Engineer: The target is a bacterial DUF6429 domain-containing protein, with the sequence: MQKDKINMLTLLLLYLNSWEEKGYFEPVRRAWKGHDFDTLNKLEEEGLITQSKTAKSLFLTEKGIEVAKGLESLLNNLKVE

The starting nanobody, numbered sequentially along its chain, is: QVQLQESGGGLVQAGGSLRLSCKASGITVSNTINTWYRQAPGKERELVALILKSGMILTVDSVKGRFTISRDNVQNTVYLEMNNLKPEDTAVYYCNAEEPKNLYEYWGQGTQVTVSS

A model of the two together, with the target as the first chain:
Amino acid sequence: MQKDKINMLTLLLLYLNSWEEKGYFEPVRRAWKGHDFDTLNKLEEEGLITQSKTAKSLFLTEKGIEVAKGLESLLNNLKVE
Amino acid sequence: QVQLQESGGGLVQAGGSLRLSCKASGITVSNTINTWYRQAPGKERELVALILKSGMILTVDSVKGRFTISRDNVQNTVYLEMNNLKPEDTAVYYCNAEEPKNLYEYWGQGTQVTVSS
């Protein structure tokens, strides 16, 4: 489905633009919410991100990071110089 | 209460096939993220394939085209069909189920797959 591909590419984009935040028991990865609301809600329903109602950023879950890393292989043939 | 029971591992020659099964009780697999991991001796556990609650499948490059994850909602069972097996696929394979809402994970005991050349 085209929407499913958009959702997964959004997850990959979230991961690629994410940062590690200290100050928790374990380091967490966060990313900005600047994406379609329905897409973010679907990613959360799948257990791939966790959103805060009041923050402009979200957390990637462990499973979300694993999925994003697998999707990143789609970029293996790209050269960034 | 929640149990994942893996079966179907064993010794097989290179080029051979195995089907791993992960029978779940106490949880409905179609409501979870289902993942197969593997761990070879002296190596870290690595993801092999997963299937999301929605049914979207991710398979890692090293096994793409050879391994297929699926689930049978009637039997409440997750499968890993492994074809064209190679010695580097030798590992203990673990079934994992995660509830997306609360992020609770459940693990099977592991099943040994040994691929001889």

Analyst: Every structure and outcome here is predicted, and none rests on measured binding.

Engineer: Suppose the binder gets Leu50Phe and Leu52Phe in CDR2, plus Leu103Asn in CDR3. On the target, Leu50 touches Val67, Leu52 touches Met8, Glu46 and Leu48, and Leu103 touches Thr61. What happens to binding?

Analyst: Predicted binding decreases sharply, with no reliable docking arrangement. The rings may crowd spaces that suit leucine, but the three substitutions can't be judged separately.

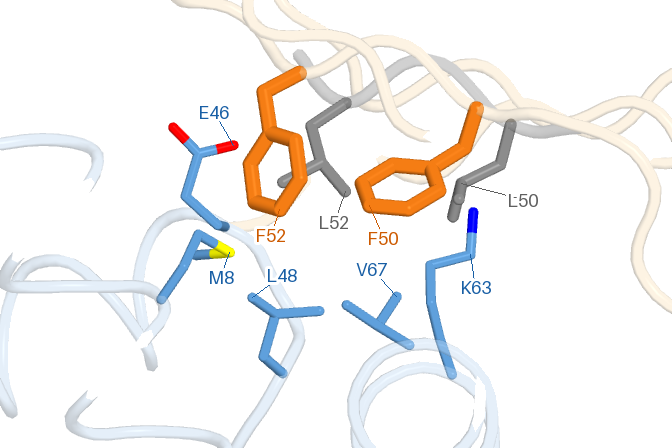
Leu50Phe and Leu52Phe near target Met8, Glu46, Leu48 and Val67, with old side chains gray, new ones orange and target residues blue. These views use one predicted model apiece and draw its polar contacts as dashes; a bond that most other predictions lack is treated as absent in the text.

Engineer: Tell me what Leu50Pro, Leu52Phe and Glu98Arg do to affinity. Besides those two leucines, this replaces a CDR3 glutamate lying against the target's Lys63.

Analyst: They lower predicted affinity greatly, and the binder's placement becomes uncertain. Proline could distort the backbone, and arginine could repel Lys63.

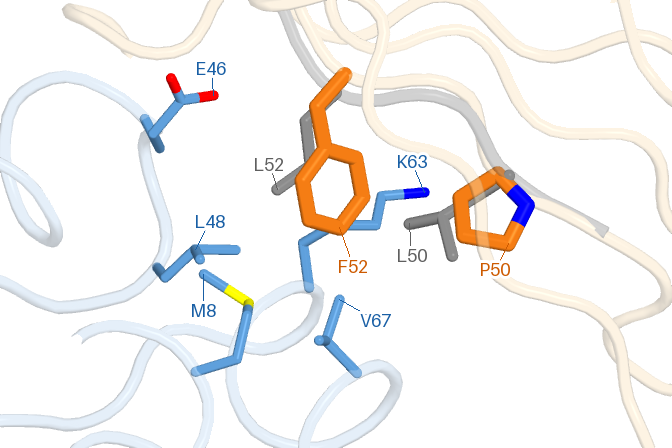
Leu50Pro and Leu52Phe, overlaid on the earlier pose, near target Met8, Leu48 and Val67.

Engineer: Now Leu52Asn alone, at the contact with the target's Met8, Glu46 and Leu48. I claim this variant and the running best bind about equally. True or false?

Analyst: False; it is predicted to bind far worse, with no dependable pose. Asparagine is near leucine in size but polar, so the target's Met8 and Leu48 probably need a hydrophobic partner.

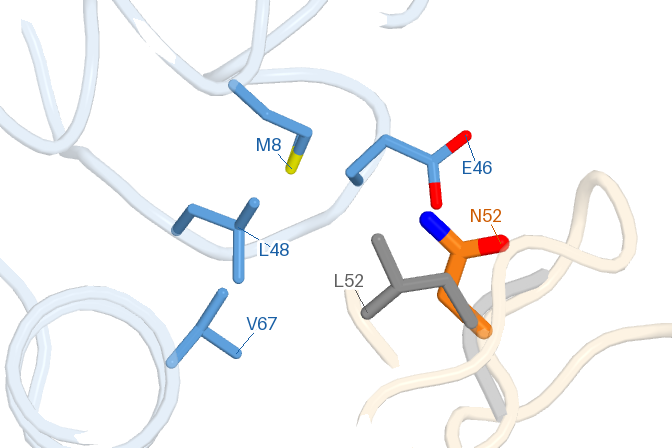
Leu52Asn, overlaid on the earlier pose, near target Met8, Glu46 and Leu48.

Engineer: Judge Leu50Phe and Leu52Phe together with Leu58Phe, which replaces a CDR2 leucine resting on the target's Val67 and Gly70. Does binding drop?

Analyst: Yes, it drops steeply in the prediction, and no convincing complex forms. All three positions stay hydrophobic, which suggests that size and shape matter too.

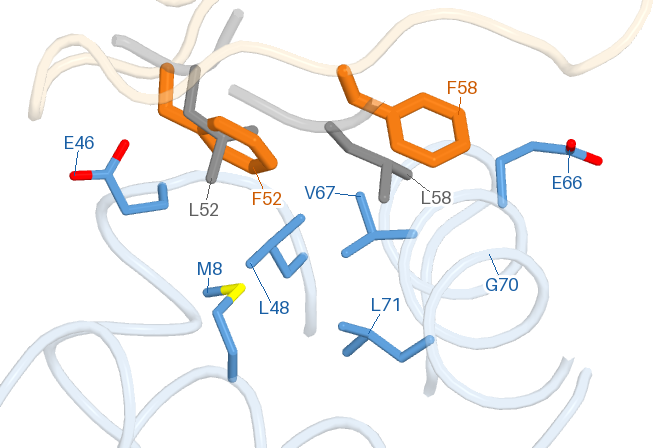
Leu52Phe and Leu58Phe near target Met8, Leu48, Val67 and Gly70.

Engineer: In CDR1, Thr35 hydrogen-bonds to the target's Lys63. What happens to binding with Thr35Ser?

Analyst: Predicted binding decreases. Serine keeps a hydroxyl yet hardly reaches Lys63. Threonine's methyl group may help hold the hydroxyl in position.

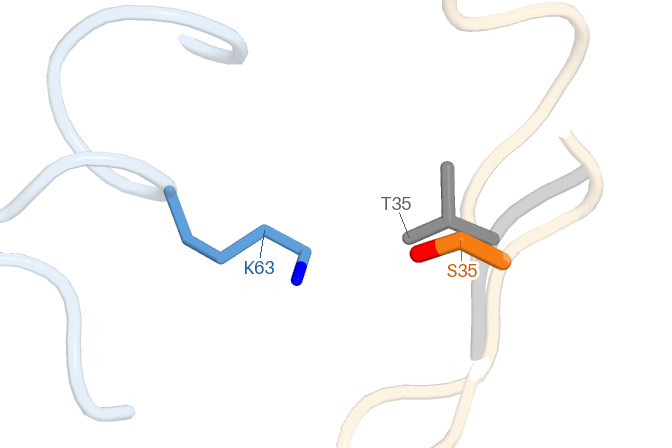
Thr35Ser beside target Lys63.

Engineer: Tell me what Leu58Glu does to affinity, given that leucine's contact with the target's Val67 and Gly70.

Analyst: It lowers predicted affinity severely, leaving the docking unresolved. Burying a carboxylate against this nonpolar stretch of helix would likely cost it water without supplying a partner.

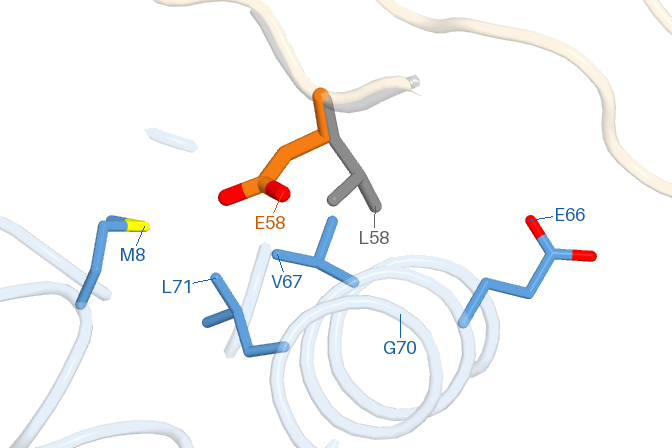
Leu58Glu, overlaid on the earlier pose, near target Glu66, Val67 and Gly70.

Engineer: Leu103Gly removes the side chain lying on the target's Thr61. My claim is that binding stays about equal. True or false?

Analyst: False; the variant is predicted to bind worse, and its position is uncertain. Glycine offers nothing to cover Thr61 and may loosen CDR3.

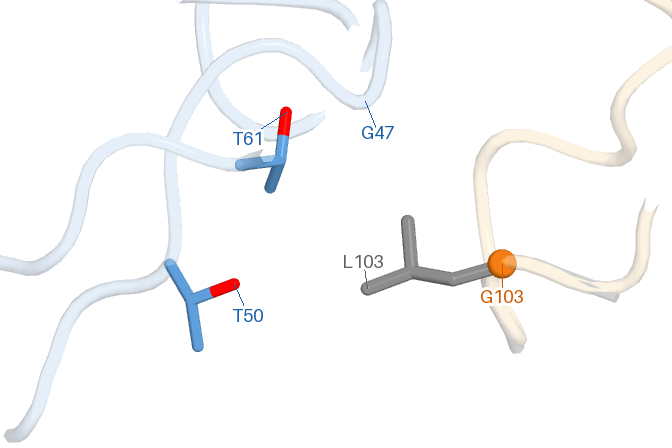
Leu103Gly near target Gly47, Thr50 and Thr61.

Engineer: Judge Met56Phe, at the CDR2 residue touching the target's Met8. Does binding drop?

Analyst: No, predicted binding climbs, and this becomes the running best. Phenylalanine keeps the Met8 contact, though the binder's Glu98 stops packing against target Lys63. A rigid ring may cover this hydrophobic spot better than flexible methionine.

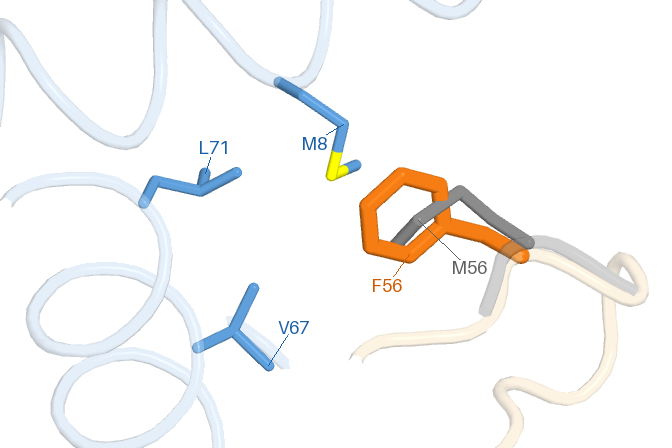
Met56Phe near target Met8, Val67 and Leu71.

Engineer: From that design, suppose we make Ile33Leu, Phe56Ser and Asn96Ser. On the target, CDR1's Ile33 touches Gly47 and Lys63, Phe56 touches Met8, and CDR3's Asn96 hydrogen-bonds to Lys63. What happens?

Analyst: Predicted binding decreases a great deal, with no trustworthy pose. Losing the ring over Met8 is a plausible cause, but two neighbors of Lys63 change as well.

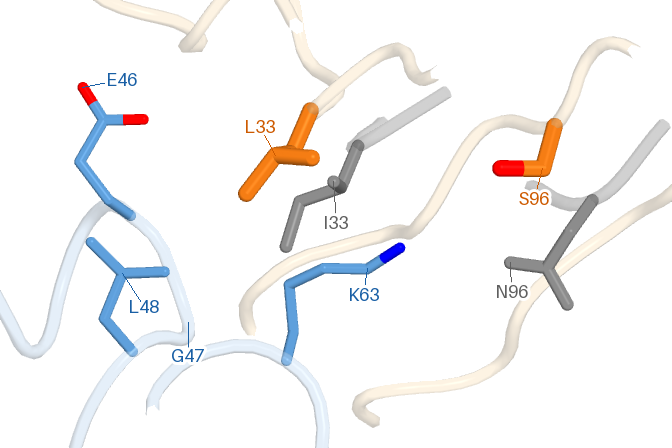
Ile33Leu and Asn96Ser near target Gly47 and Lys63.

Engineer: Tell me what Ser54Thr, Pro100Ala and Leu103Val do to affinity. CDR2's Ser54 hydrogen-bonds to the target's Glu46 through backbone and side chain, CDR3's Pro100 rests on that glutamate, and Leu103 meets target Thr61.

Analyst: They lower predicted affinity markedly. Thr54 only grazes Glu46, Ala100 skims the target's Glu45 to Gly47, and Val103 makes no lasting contact. Target Lys63 trades its bonds to the binder's Asn96 and Glu105 for ones to Thr35 and Tyr37, and binder Lys53 gains a bond to the target's Glu45 backbone. These gains apparently can't offset the looser hold on Glu46 and Thr61.

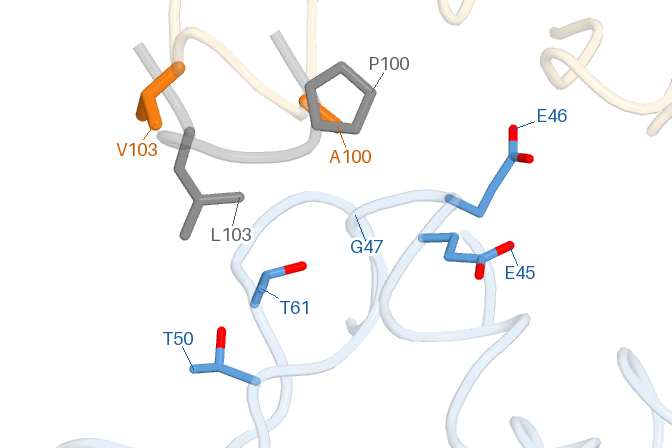
Pro100Ala and Leu103Val near target Glu45, Glu46, Gly47 and Thr61.

Engineer: Take Leu50Ile, Leu52Phe and Pro100Tyr, where the old residues touch the target's Val67, Leu48 and Glu46, respectively. I claim this roughly matches the running best. True or false?

Analyst: False; predicted binding is much worse, and no clear binding mode emerges. Every variant with Leu52Phe so far fares badly, which casts suspicion on that ring, though it never appears alone.

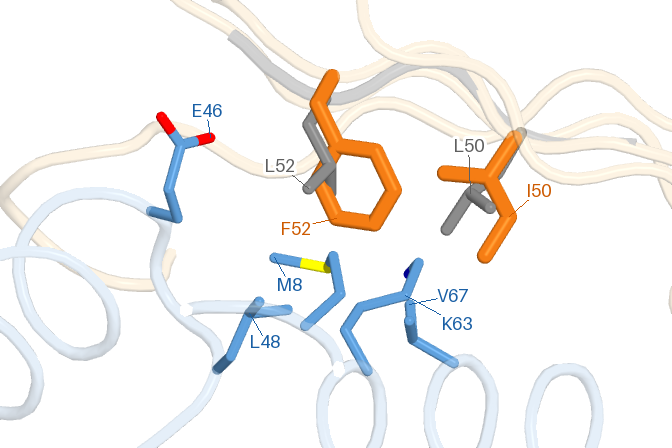
Leu50Ile and Leu52Phe, overlaid on the earlier pose, near target Met8, Leu48 and Val67.

Engineer: Judge Leu58Gln, which puts a neutral amide where leucine meets the target's Val67 and Gly70. Does binding drop?

Analyst: Yes, predicted binding drops heavily, without a credible pose. Glutamine and glutamate both do poorly here, so charge alone can't be the explanation. The surface seems to want a nonpolar side chain.

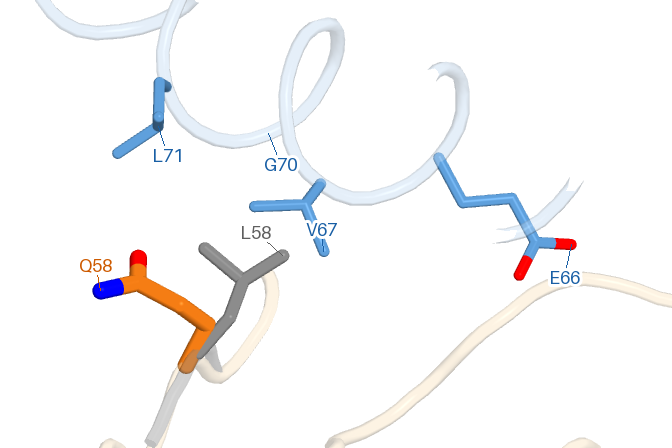
Leu58Gln, overlaid on the earlier pose, near target Val67, Gly70 and Leu71.

Engineer: What happens to binding if Asn96His replaces the asparagine hydrogen-bonded to the target's Lys63?

Analyst: Predicted binding stays about level, so the running best keeps Asn96. Histidine scarcely contacts Lys63, and the binder's Glu98 loses its salt bridge there, but Thr35 and Tyr37 gain hydrogen bonds to that lysine. Among other shifts, binder Asp61 bonds to target Asn77. The gains and losses may simply cancel.

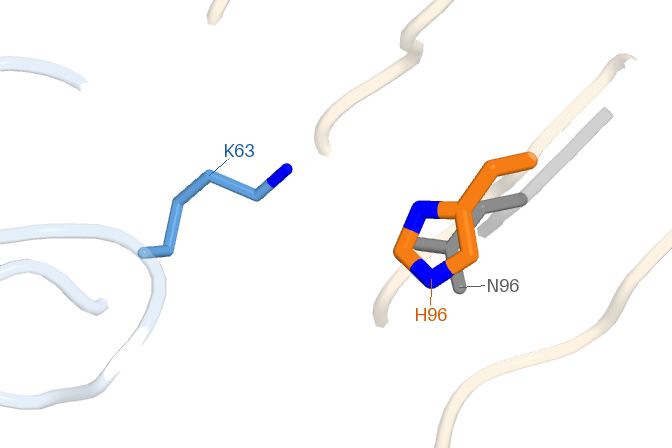
Asn96His beside target Lys63.

Engineer: Tell me what Glu98Leu, Leu103Gln and Glu105Trp in CDR3 do to affinity. Both glutamates form salt bridges with the target's Lys63, Glu105 also sits near target Glu62, and Leu103 touches target Thr61.

Analyst: They raise predicted affinity, and all three enter the running best. Leu98 lies against Lys63, Trp105 covers Glu62 and Lys63, and Gln103 keeps the Thr61 contact while hydrogen-bonding to the target's Gly47 backbone. The binder's Thr35 and Tyr37 take over from Asn96 in bonding to Lys63, and its Leu58 leaves target Val67.

Exposed salt bridges often contribute little, so covering lysine's hydrocarbon stem and removing the repulsion with Glu62 may be worth more. No single substitution can take the credit.

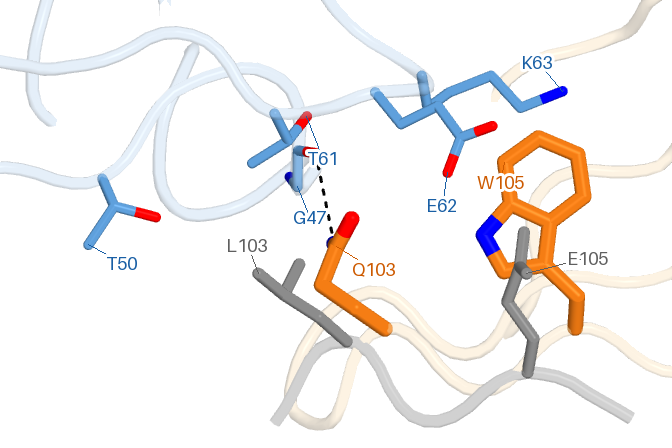
Leu103Gln and Glu105Trp near target Gly47, Thr61, Glu62 and Lys63.

Engineer: Next, Ile33Val shortens a residue touching the target's Lys63. I claim it binds about as well as the new running best. True or false?

Analyst: False; it is predicted to bind better and is carried forward. Valine still touches Lys63, while the binder's Leu52 and Lys53 gain packing against target Glu46, and Lys53 hydrogen-bonds to the target's Glu45 backbone. The smaller side chain may let CDR2 settle closer.

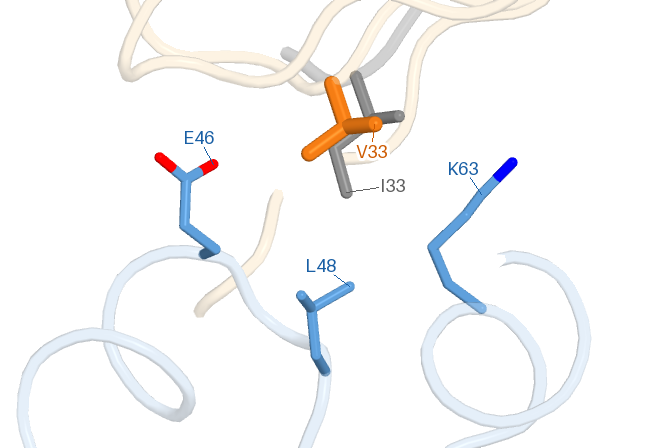
Ile33Val near target Glu46, Leu48 and Lys63.

Engineer: Judge Leu52Asn in this background, where the leucine touches the target's Met8, Glu46 and Leu48. Does binding drop?

Analyst: Yes, predicted binding plunges, and again the pose is unreliable. The improvements elsewhere apparently don't make up for this hydrophobic contact.

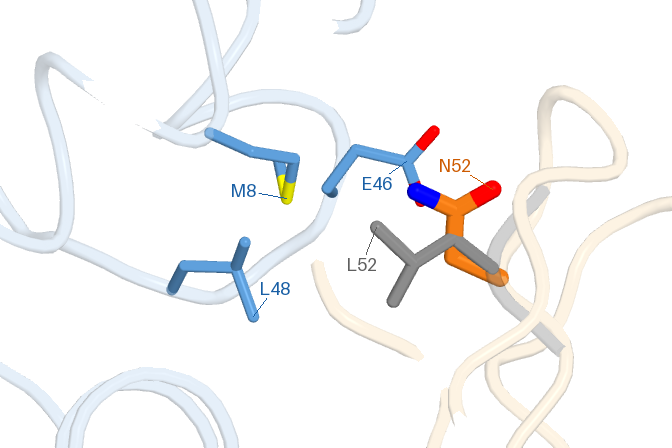
Leu52Asn, overlaid on the earlier pose, near target Met8, Glu46 and Leu48.

Engineer: Suppose we introduce Leu50Ala, Phe56Tyr and Pro100Leu. On the target, Leu50 touches Val67, Phe56 touches Met8 and Leu71, and Pro100 touches Glu46. What happens?

Analyst: Predicted binding decreases drastically, with no settled placement. Alanine could leave a gap, tyrosine could bury a hydroxyl, and losing proline could relax CDR3, but their effects can't be separated.

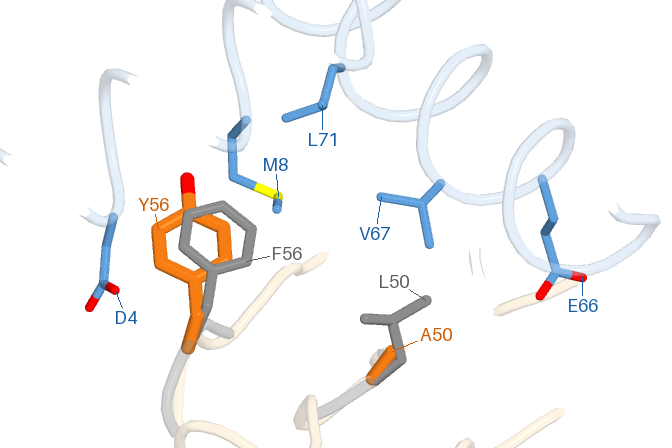
Leu50Ala and Phe56Tyr, overlaid on the earlier pose, near target Met8, Val67 and Leu71.

Engineer: Tell me what Leu50Tyr, Lys53Tyr and Trp105His do to affinity. On the target, Leu50 meets Val67, CDR2's Lys53 hydrogen-bonds with Glu45 and Glu46, and Trp105 covers Glu62 and Lys63.

Analyst: They lower predicted affinity substantially, and no firm pose remains. Crowding at Val67, losing a positive charge beside two glutamates, and shrinking the ring over Lys63 could each contribute.

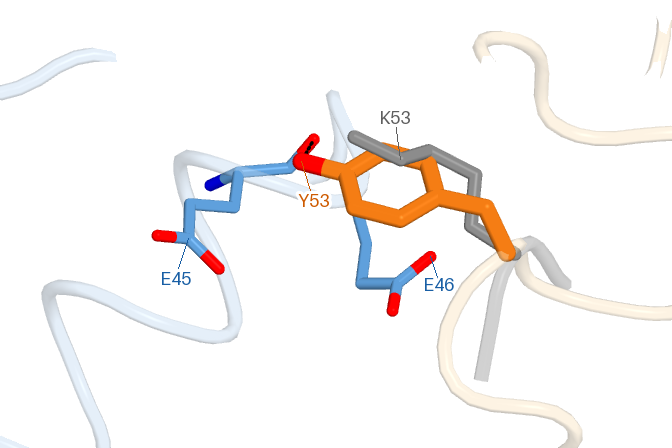
Lys53Tyr near target Glu45 and Glu46.

Engineer: Which design is best overall?

Analyst: The one carrying Ile33Val, Met56Phe, Glu98Leu, Leu103Gln and Glu105Trp. It is predicted to bind far better than the start, with a confidently modelled interface.

Its sequence is: QVQLQESGGGLVQAGGSLRLSCKASGITVSNTVNTWYRQAPGKERELVALILKSGFILTVDSVKGRFTISRDNVQNTVYLEMNNLKPEDTAVYYCNALEPKNQYWYWGQGTQVTVSS

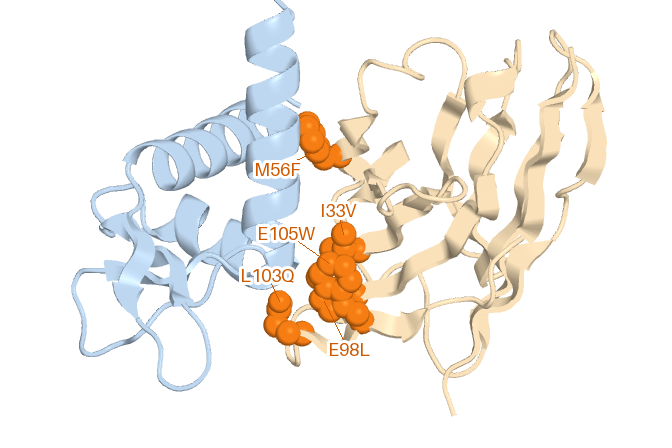
The final complex, with the target pale blue, the binder pale orange and side chains that differ from the start as orange spheres.

Engineer: What does this target want from a binder?

Analyst: The predictions favor hydrophobic cover for its helical face. Binder Leu52 sits on target Met8 and Leu48, Phe56 on Met8 and Leu71, Leu58 on Gly70 and Leu74, and Leu50 on Val67. The case for Leu50 is less direct, since it only changes alongside other residues.

Around target Lys63, they favor nonpolar packing from the binder's Val33, Leu98 and Trp105, with hydrogen bonds from Thr35 and framework Tyr37. Tyr37 and the binder's Leu47 also meet target Glu66. Along the target's Glu45 to Gly47, they favor hydrogen bonds from binder Lys53, Ser54 and Gln103, with Pro100 against Glu46.

They disfavor polar side chains at binder positions 52 and 58, serine at 35 and glycine at 103. With less certainty, they also argue against rings at 50 and 52 and a negative charge facing the target's Glu62.